# A minibinder against a Bacteroidota pirin

The binder covered a surface of pirin from Bacteroidota built mostly of strands and loops, where aromatic and aliphatic side chains lay among glycines, prolines and a few charged groups. All structures and changes in binding described here were computed, and none was measured.

Target sequence: MNKKVIKKTDSAFNPIAKGLKGAGFFARDFPIEPFLLFSEFRMSQQVFGPHPHAGVSVMTYMRPDSKESYINRDNLSGLSYIEPGGLQIMQAGSGMHHDEFPKVQGVETSGFQIWFNHSDKNRFVTPKSIHVDAKDVPEVVSDNALVRIVHGTYDGKSTTHKMVTDIDLFHIYLKPHKSITIVTKPMAFVYGMEGSGATEGEQILPKTMINYSLEGDSITVEAGEEGLQFMLGSGTPHNEPIVYGGPFVATTSEQMEEMQHRYSRGEMGKLEPYFY

Starting binder, 66 residues: MSRFFILFIRDFILAYRDGGYTNFNREEYEEMMEELIESYRKQGVSEEELEEFEREYREILDEAFR

Modelled complex:
């Protein structure tokens, strides 16, 4: 049974910092838990520098059409390149440091930054860094679509890496005038990237987010005249309290205090500033 | 406008004060704030909400760059 649409939001890129613009959707304002942040960005210079995360997993997925690679630096895996179409996952758990920026100063990169909540049970798992080259992202080709499996399982094909958060994330190229029906996890959303389409009578344009009801088990998306590229995210909600503290996310205020304490004691690793 | 982004920036900027590193000085963060306010104004955010956002952002900068 197809899910119903419960929310449609048309968004725009906004400046965030010098050399950084994006469109972002936060779990506080959108029904996307276990995703905490879903955002598309354009970045042309260093913005943040080394900083910690705890209680979450952070994914950077580079658009296959990004003009240049992105750099990941973290205290576990060192420096790596996230090529157009590749990804990096920082499963921070009990805490780790990272930094991310364009490989070439001044050259705009295009991608997604996505945060995934951890359940209370997994809040403090041992930190882990996962890198996936663009060529190793599984793909399923059909008469109607190309599906890139950024994370999870589609049509019997699965990613080899695992996360502690139960989600699927697919990047789908839907051919002109074609449709696709996908069985999803309970929480589901789509986000338009290029072209146009529709779902349950609602239009999908670039930067449109569609949120679906928890009821039903599938969604159907139809492409318009020029086709549609979109992201499909789905997951199993934790339905637990969430306490936000900047780069830290916890279940309780006591856990948040512990994370701040661990950070102040240097227990989340260390990462020195990078200069081109 | 989501308060999550403001809270994220707060903790990131305050790490600078505690011996961390940031790629921007106070004036550059003020320019970023002004650009963001103008973008939201063009999207129809009320002047009252923009004033509240600016006040919160400046409080963060005052604390971080004290």
């Amino acid at each position: 049974m197809n899910k119903k649409v419960i929310k449609k939001t048309d968004s725009a890129f906004n400046p965030i910092a010098k050399g950084l613009k994006g469109a972002g959707f936060f779990a506080r304002d959108f029904p996307i838990e276990p995703f905490l942040l879903f955002s598309e960005f354009r970045m042309s210079q260093q913005v943040f520098g080394p900083h910690p995360h705890a209680g979450v997993s952070v994914m950077t997925y580079m658009r296959p059409d990004s003009k240049e690679s992105y750099i990941n630096r973290d205290n576990l895996s060192g420096l790596s390149y996230i090529e157009p179409g590749g990804l990096q996952i920082m499963q921070a758990g009990s805490g780790m440091h990272h930094d991310e920026f364009p490989k070439v100063q001044g050259v705009e990169t295009s991608g997604f930054q996505i945060w995934f909540n951890h359940s209370d049970k997994n809040r403090f798992v041992t930190p882990k860094s996962i890198h996936v080259d663009a060529k190793d992202v599984p793909e399923v080709v059909s008469d109607n679509a190309l599906v890139r499996i950024v994370h999870g399982t589609y049509d019997g094909k699965s990613t080899t890496h695992k996360m502690v958060t139960d989600i699927d994330l697919f990047h789908i190229y839907l051919k002109p005038h074609k449709s696709i029906t996908i069985v999803t996890k309970p929480m589901a959303f789509v986000y338009g990237m290029e072209g146009s389409g529709a779902t349950e009578g609602e239009q999908i344009l670039p930067k449109t987010m569609i949120n679906y009801s928890l009821e039903g088990d599938s969604i159907t998306v139809e492409a318009g005249e020029e086709g549609l590229q979109f992201m499909l995210g789905s997951g199993t909600p934790h339905n637990e309290p969430i306490v936000y503290g900047g780069p830290f996310v916890a279940t309780t205020s006591e856990q948040m205090e512990e994370m701040q304490h661990r950070y102040s004691r240097g227990e989340m690793g260390k990462l020195e500033p990078y200069f081109y | 406008m989501s308060r999550f982004f403001i809270l994220f920036i707060r903790d990131f900027i305050l790490a600078y004060r505690d011996g961390g590193y940031t790629n921007f000085n106070r004036e550059e963060y003020e320019e970023m704030m002004e650009e963001l306010i103008e973008s939201y104004r063009k999207q129809g955010v009320s002047e009252e909400e923009l004033e509240e956002f600016e006040r919160e952002y400046r409080e963060i900068l005052d604390e971080a760059f004290r």

Each variant was made from the parent, meaning the best design up to that point.

## D11V

D11V, in the binder's first helix, came out ahead in the prediction and was kept. The starting design could not be placed reliably on the target, whereas Val11 now rested against target His51 and Pro247. These rings probably suited a small hydrophobic group better than a carboxylate, which is costly to remove from water.

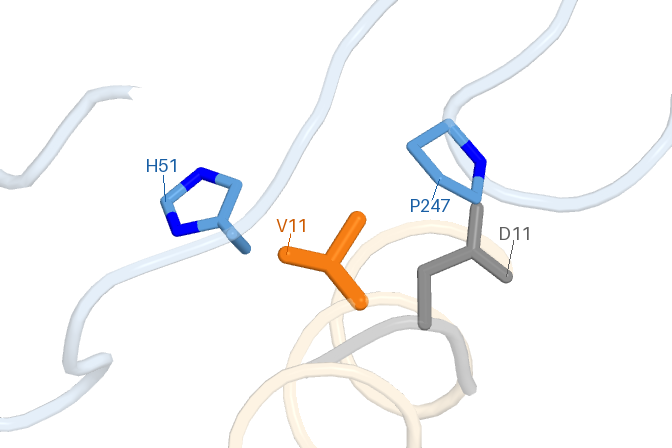
D11V, with the old binder laid onto the new pose, the old side chain gray, the new one orange, and target His51 and Pro247 blue. Dashes in these pictures mark polar contacts in a single prediction; the text follows the consensus of the predictions, so the two can differ.

## D18P

D18P, late in the first helix, scored about level with the parent and was not kept. Asp18 had touched and hydrogen-bonded to target Tyr263, while proline found no lasting partner. Binder Phe12 also lost target Val47, and binder Leu14 lost target Pro247. The hydrogen bond therefore appeared dispensable in this parent.

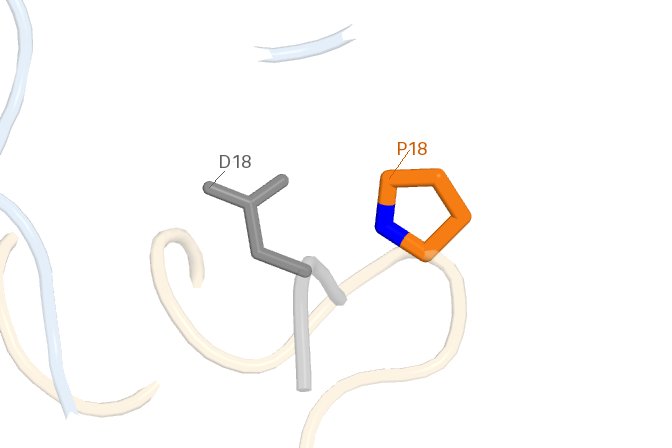
D18P, with the old binder laid onto the new pose and no target residue near enough to draw.

## F12I

The calculation favored F12I, in the first helix, and this variant became the parent. Phe12 had lain against target Val47 and Phe48. Isoleucine retained only Phe48, but binder Leu14 gained target Pro52. A smaller hydrophobic side chain may have let the helix settle better against this stretch of the target.

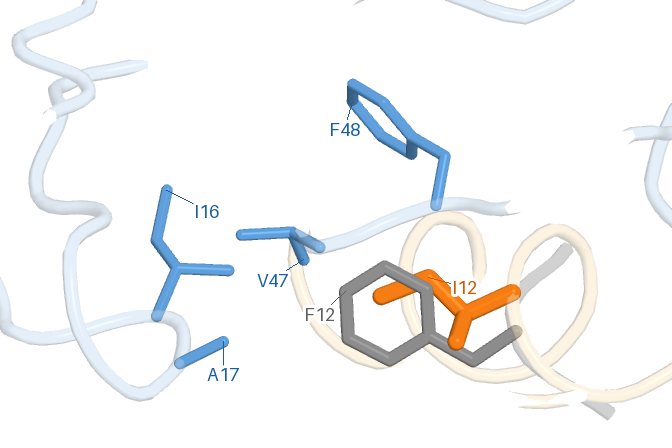
F12I beside target Ile16, Ala17, Val47 and Phe48.

## F24N and S39N

F24N, in the loop after the first helix, and S39N, in the second helix, were together computed to be favorable, and both were carried forward. Phe24 had contacted target Lys18 and Val47; Asn24 stayed against Lys18 and hydrogen-bonded to its backbone. Asn39 preserved serine's hydrogen bond to target Asn14 but gave up Pro15.

Elsewhere, binder Ser2 gained target Phe30 and a hydrogen bond to the Gly24 backbone, and binder Arg3 met target Asp29. Binder Leu7, Phe8 and Asn23 lost contacts with target Gly246, Leu20 and Val47, respectively. The new hydrogen bonds may have helped, but neither substitution could be credited alone.

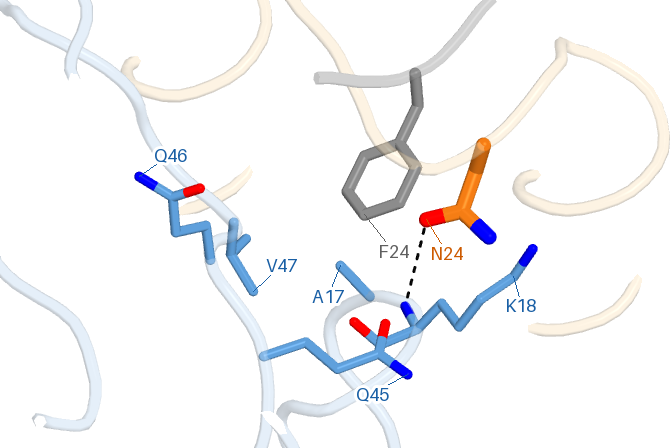
F24N among target Ala17, Lys18, Gln45, Gln46 and Val47.

## L7H

L7H, in the first helix, scored below the parent and was dropped. Histidine touched the same target residues as leucine: Phe26, Leu37 and Trp115. Binder Tyr21 gained target Val47, but binder Val11 lost target Trp115, and salt bridges from binder Arg3 and Glu56 to target Asp29 and Arg28 disappeared. The polar ring was probably a poorer match for this hydrophobic patch.

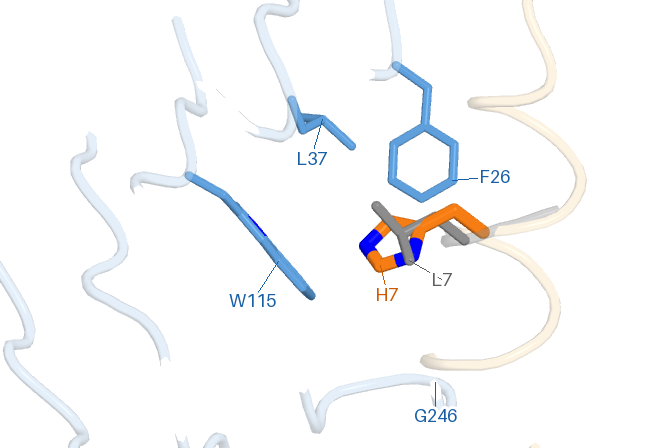
L7H with target Phe26, Leu37, Trp115 and Gly246.

## F4N

F4N, at the start of the first helix, was strongly disfavored by the calculation and was discarded. Phe4 had spread over target Gly22, Ala23, Gly24, Leu37 and Ser39; with asparagine, no dependable binding arrangement emerged. Glycines leave a strand's backbone exposed, offering a flat surface that a phenyl ring probably covered better than a small amide.

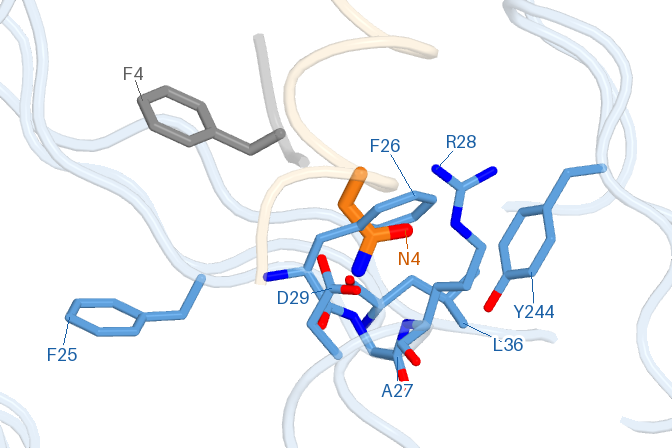
F4N laid onto the parent's pose, near target residues including Phe25, Phe26 and Arg28.

## M1R and L7D

Combining M1R, at the amino terminus, with L7D made the binder far less likely to bind, by the model, and neither was kept. Met1 had only grazed target Asp29 and Phe30, whereas Leu7 had occupied the hydrophobic patch. The variant's placement was uncertain. Burying a carboxylate was a plausible cause, although the arginine's effect was not separated from it.

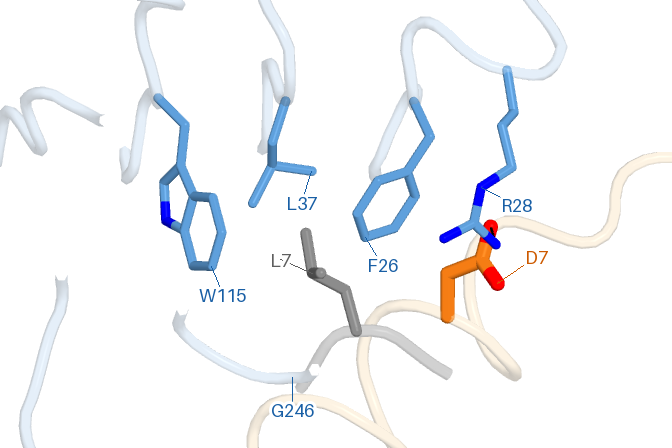
L7D with target Phe26, Arg28, Leu37, Trp115 and Gly246.

## I12M and D18S

The first-helix pair I12M and D18S came out behind in the prediction, so the parent stood. In that parent, Ile12 reached both target Val47 and Phe48; methionine only brushed Phe48. Ser18 retained the hydrogen bond to target Tyr263 without aspartate's packing. Binder Met32 lost target Ile16, while gains included a hydrogen bond from binder Tyr21 to target Asp99. Flexible methionine may have fitted less snugly than branched isoleucine, but neither substitution was tested alone.

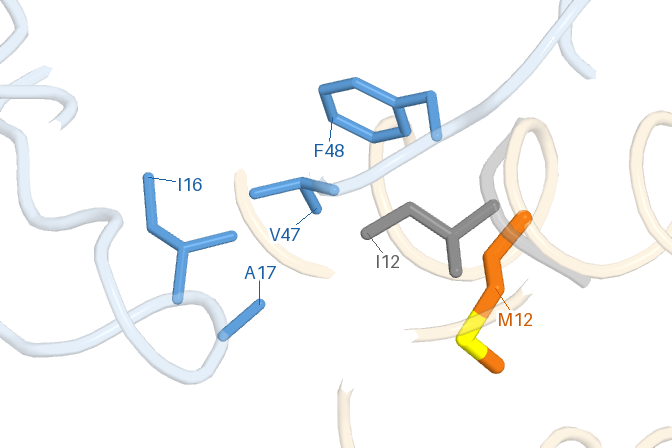
I12M beside target Ile16, Ala17, Val47 and Phe48.

## F4E

F4E was computed to be highly unfavorable and was set aside. The phenyl ring that had covered target Gly22 to Gly24 and Leu37 was gone, and the model could not position the binder with confidence. Like asparagine, glutamate presumably lacked the necessary nonpolar surface, and it added a charge.

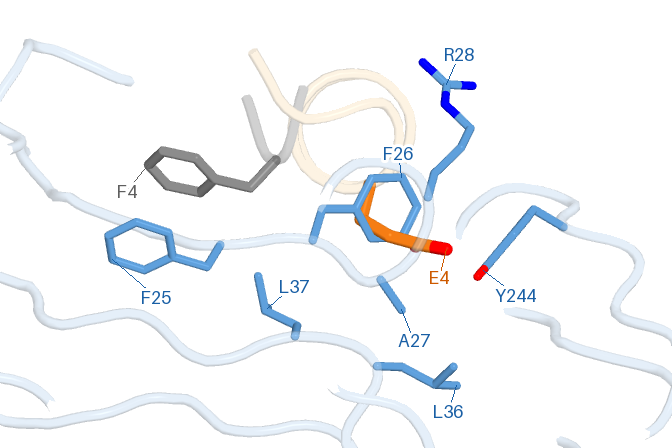
F4E laid onto the parent's pose, near target residues including Phe26, Arg28 and Leu37.

## A15V

The calculation disfavored A15V, in the first helix, and alanine stayed. Ala15 had lightly touched target Phe48, Gly49, Pro50 and His51; valine held no consistent contact, and the binder shifted. Binder Phe4 gained target Asp29, and binder Phe5 gained target Gly24 and Leu37, while losses included the backbone hydrogen bond from binder Arg3 to target Asp29. There may have been too little room for valine beside this target loop.

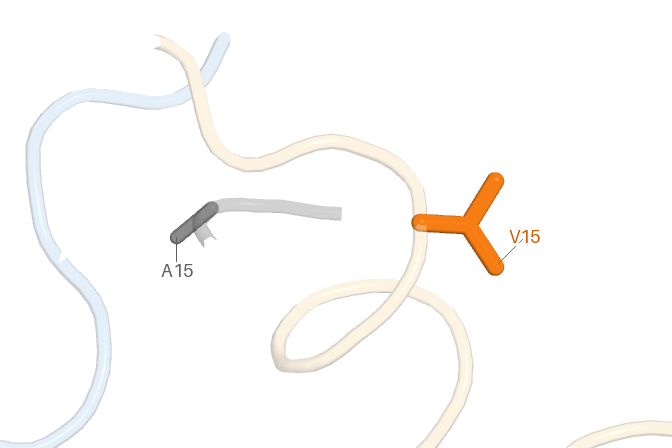
A15V, with the old binder laid onto the new pose and no target residue within drawing range.

## Y21Q

Y21Q, in the loop after the first helix, left predicted binding essentially unchanged and was not adopted. Tyr21 had hydrogen-bonded to target Gln46 and leaned on it and Gly49, while glutamine made no persistent contact. Packing of binder Arg3 and Met32 against target Asp29 and Ile16 also lapsed. The contacts did not explain why these losses cost so little.

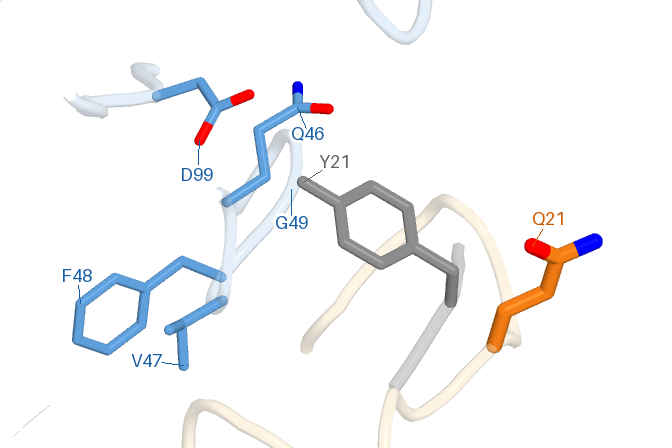
Y21Q near target Gln46, Val47, Phe48, Gly49 and Asp99.

## I9W and M32K

I9W, in the first helix, with M32K, in the second, scored far below the parent, and both were dropped. Ile9 had only skimmed target Ile16, while Met32 had covered target Pro15, Ile16 and Ala17. The variant gave no trustworthy complex. Crowding by tryptophan, a lysine charge against nonpolar residues, or both could have been responsible.

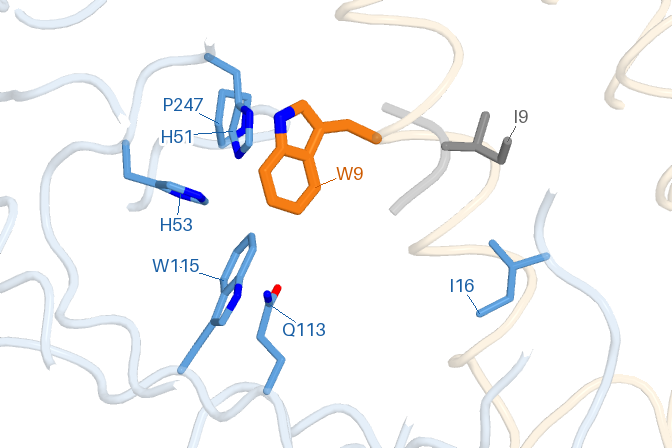
I9W with target residues including Ile16, His51, His53 and Trp115.

## F4Q

F4Q came out far behind in the prediction and was not retained. Without the ring against the target's glycine-rich strand, the binder again had no well-defined position. Glutamine is neutral and longer than asparagine, so the shared problem at this position seemed to be the loss of a broad hydrophobic face.

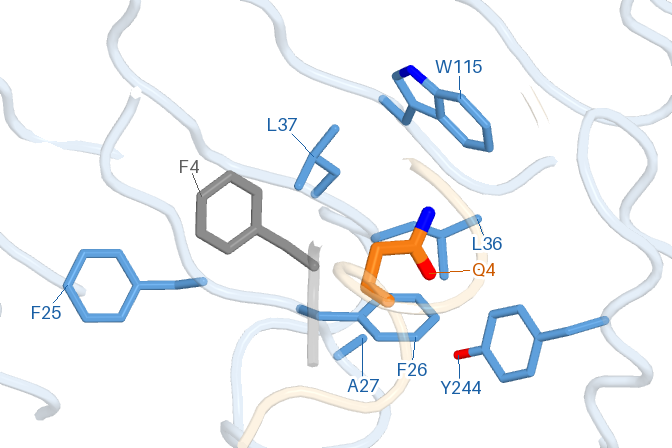
F4Q laid onto the parent's pose, near target residues including Phe26, Leu37 and Trp115.

## L7K

By the model, the L7K variant was much less likely to bind, and leucine remained. Leu7 had nestled against target Phe26, Leu37 and Trp115, but with lysine the binder could not be reliably placed. Alongside the histidine and aspartate variants, this suggested that the patch tolerated polarity poorly and charge even less.

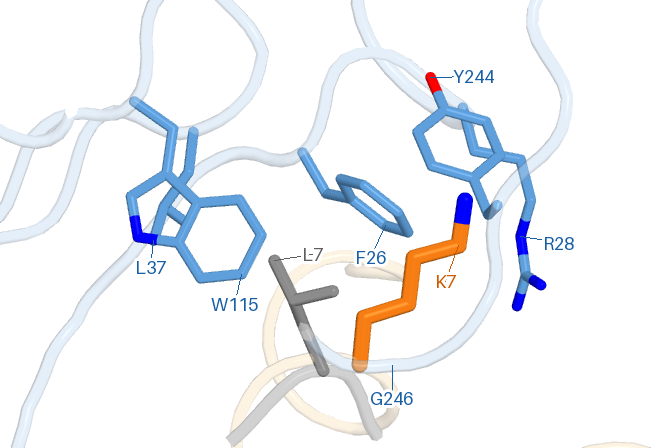
L7K laid onto the parent's pose, near target residues including Phe26, Leu37 and Trp115.

## F5H

F5H, early in the first helix, scored above the parent and was carried forward. Phe5 had contacted target Asn14 and Ile16, and histidine kept only Ile16. Binder Phe4 lost target Ser39, and binder Tyr21 lost target Gly49. A smaller, more polar ring may have suited this spot, but the contacts did not account for the gain.

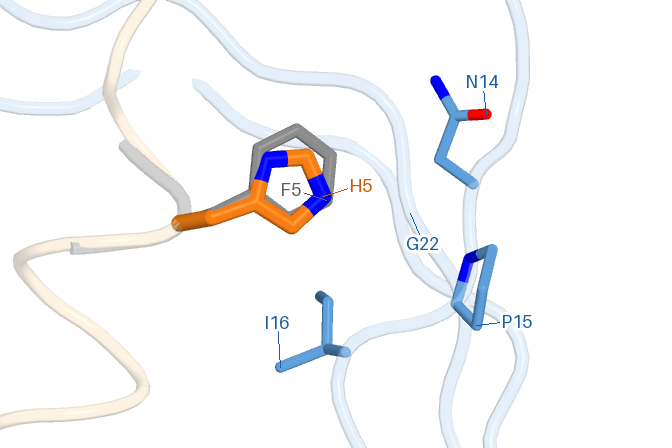
F5H beside target Asn14, Pro15, Ile16 and Gly22.

## N23L

N23L, in the loop after the first helix, was computed to be unfavorable and was not kept. Asn23 had made a backbone hydrogen bond to target Lys18 and another hydrogen bond to target Gln45; leucine had no stable partner. Binder Asp18 stopped packing against target Tyr263, although binder Phe8 gained target Gln113 and binder Tyr21 gained target Phe48 and Gly49. The amide had probably helped anchor the loop.

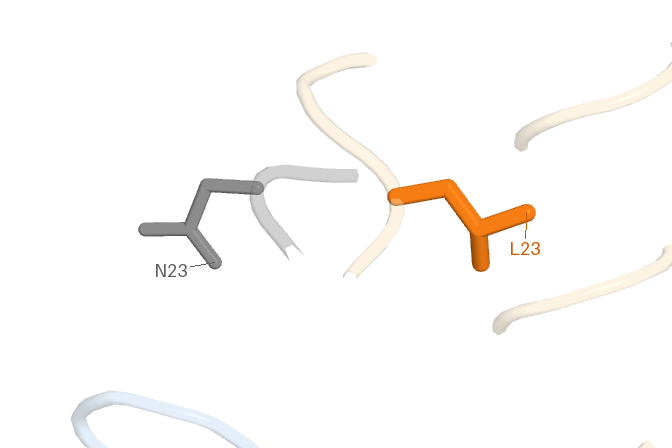
N23L, with the old binder laid onto the new pose and no target residue close enough to show.

## The design with F5H, D11V, F12I, F24N and S39N

The best design carried these five substitutions. It came out far ahead of the start in the prediction, with a confidently modelled interface.

Final sequence: MSRFHILFIRVIILAYRDGGYTNNNREEYEEMMEELIENYRKQGVSEEELEEFEREYREILDEAFR

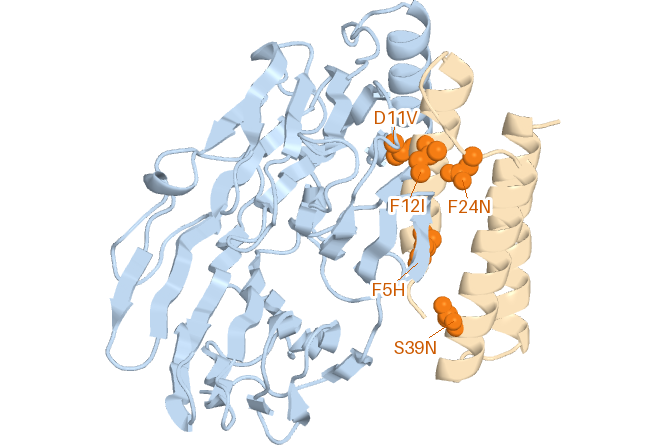
The final complex, with the target pale blue, the binder pale orange and the side chains that differ from the start as orange spheres.

## What the predictions favored

The predictions favored a first helix with a hydrophobic face. Binder Phe4 covered target Gly22 to Gly24, Leu7 met target Phe26, Leu37 and Trp115, and Val11 met target His51, Trp115 and Pro247. Binder Phe8 and Leu14 extended this face but were never varied. Size also seemed to matter, with isoleucine preferred to phenylalanine at position 12, alanine to valine at 15, and histidine to phenylalanine at 5.

Around that core, the calculation favored a hydrogen-bonding asparagine at binder position 23 and, as a pair, asparagines at 24 and 39. Binder Asp18 and Tyr21 each tolerated a replacement. The changes most clearly to avoid, by the model, were polar or charged side chains at binder positions 4 and 7, and tryptophan at 9 combined with lysine at 32.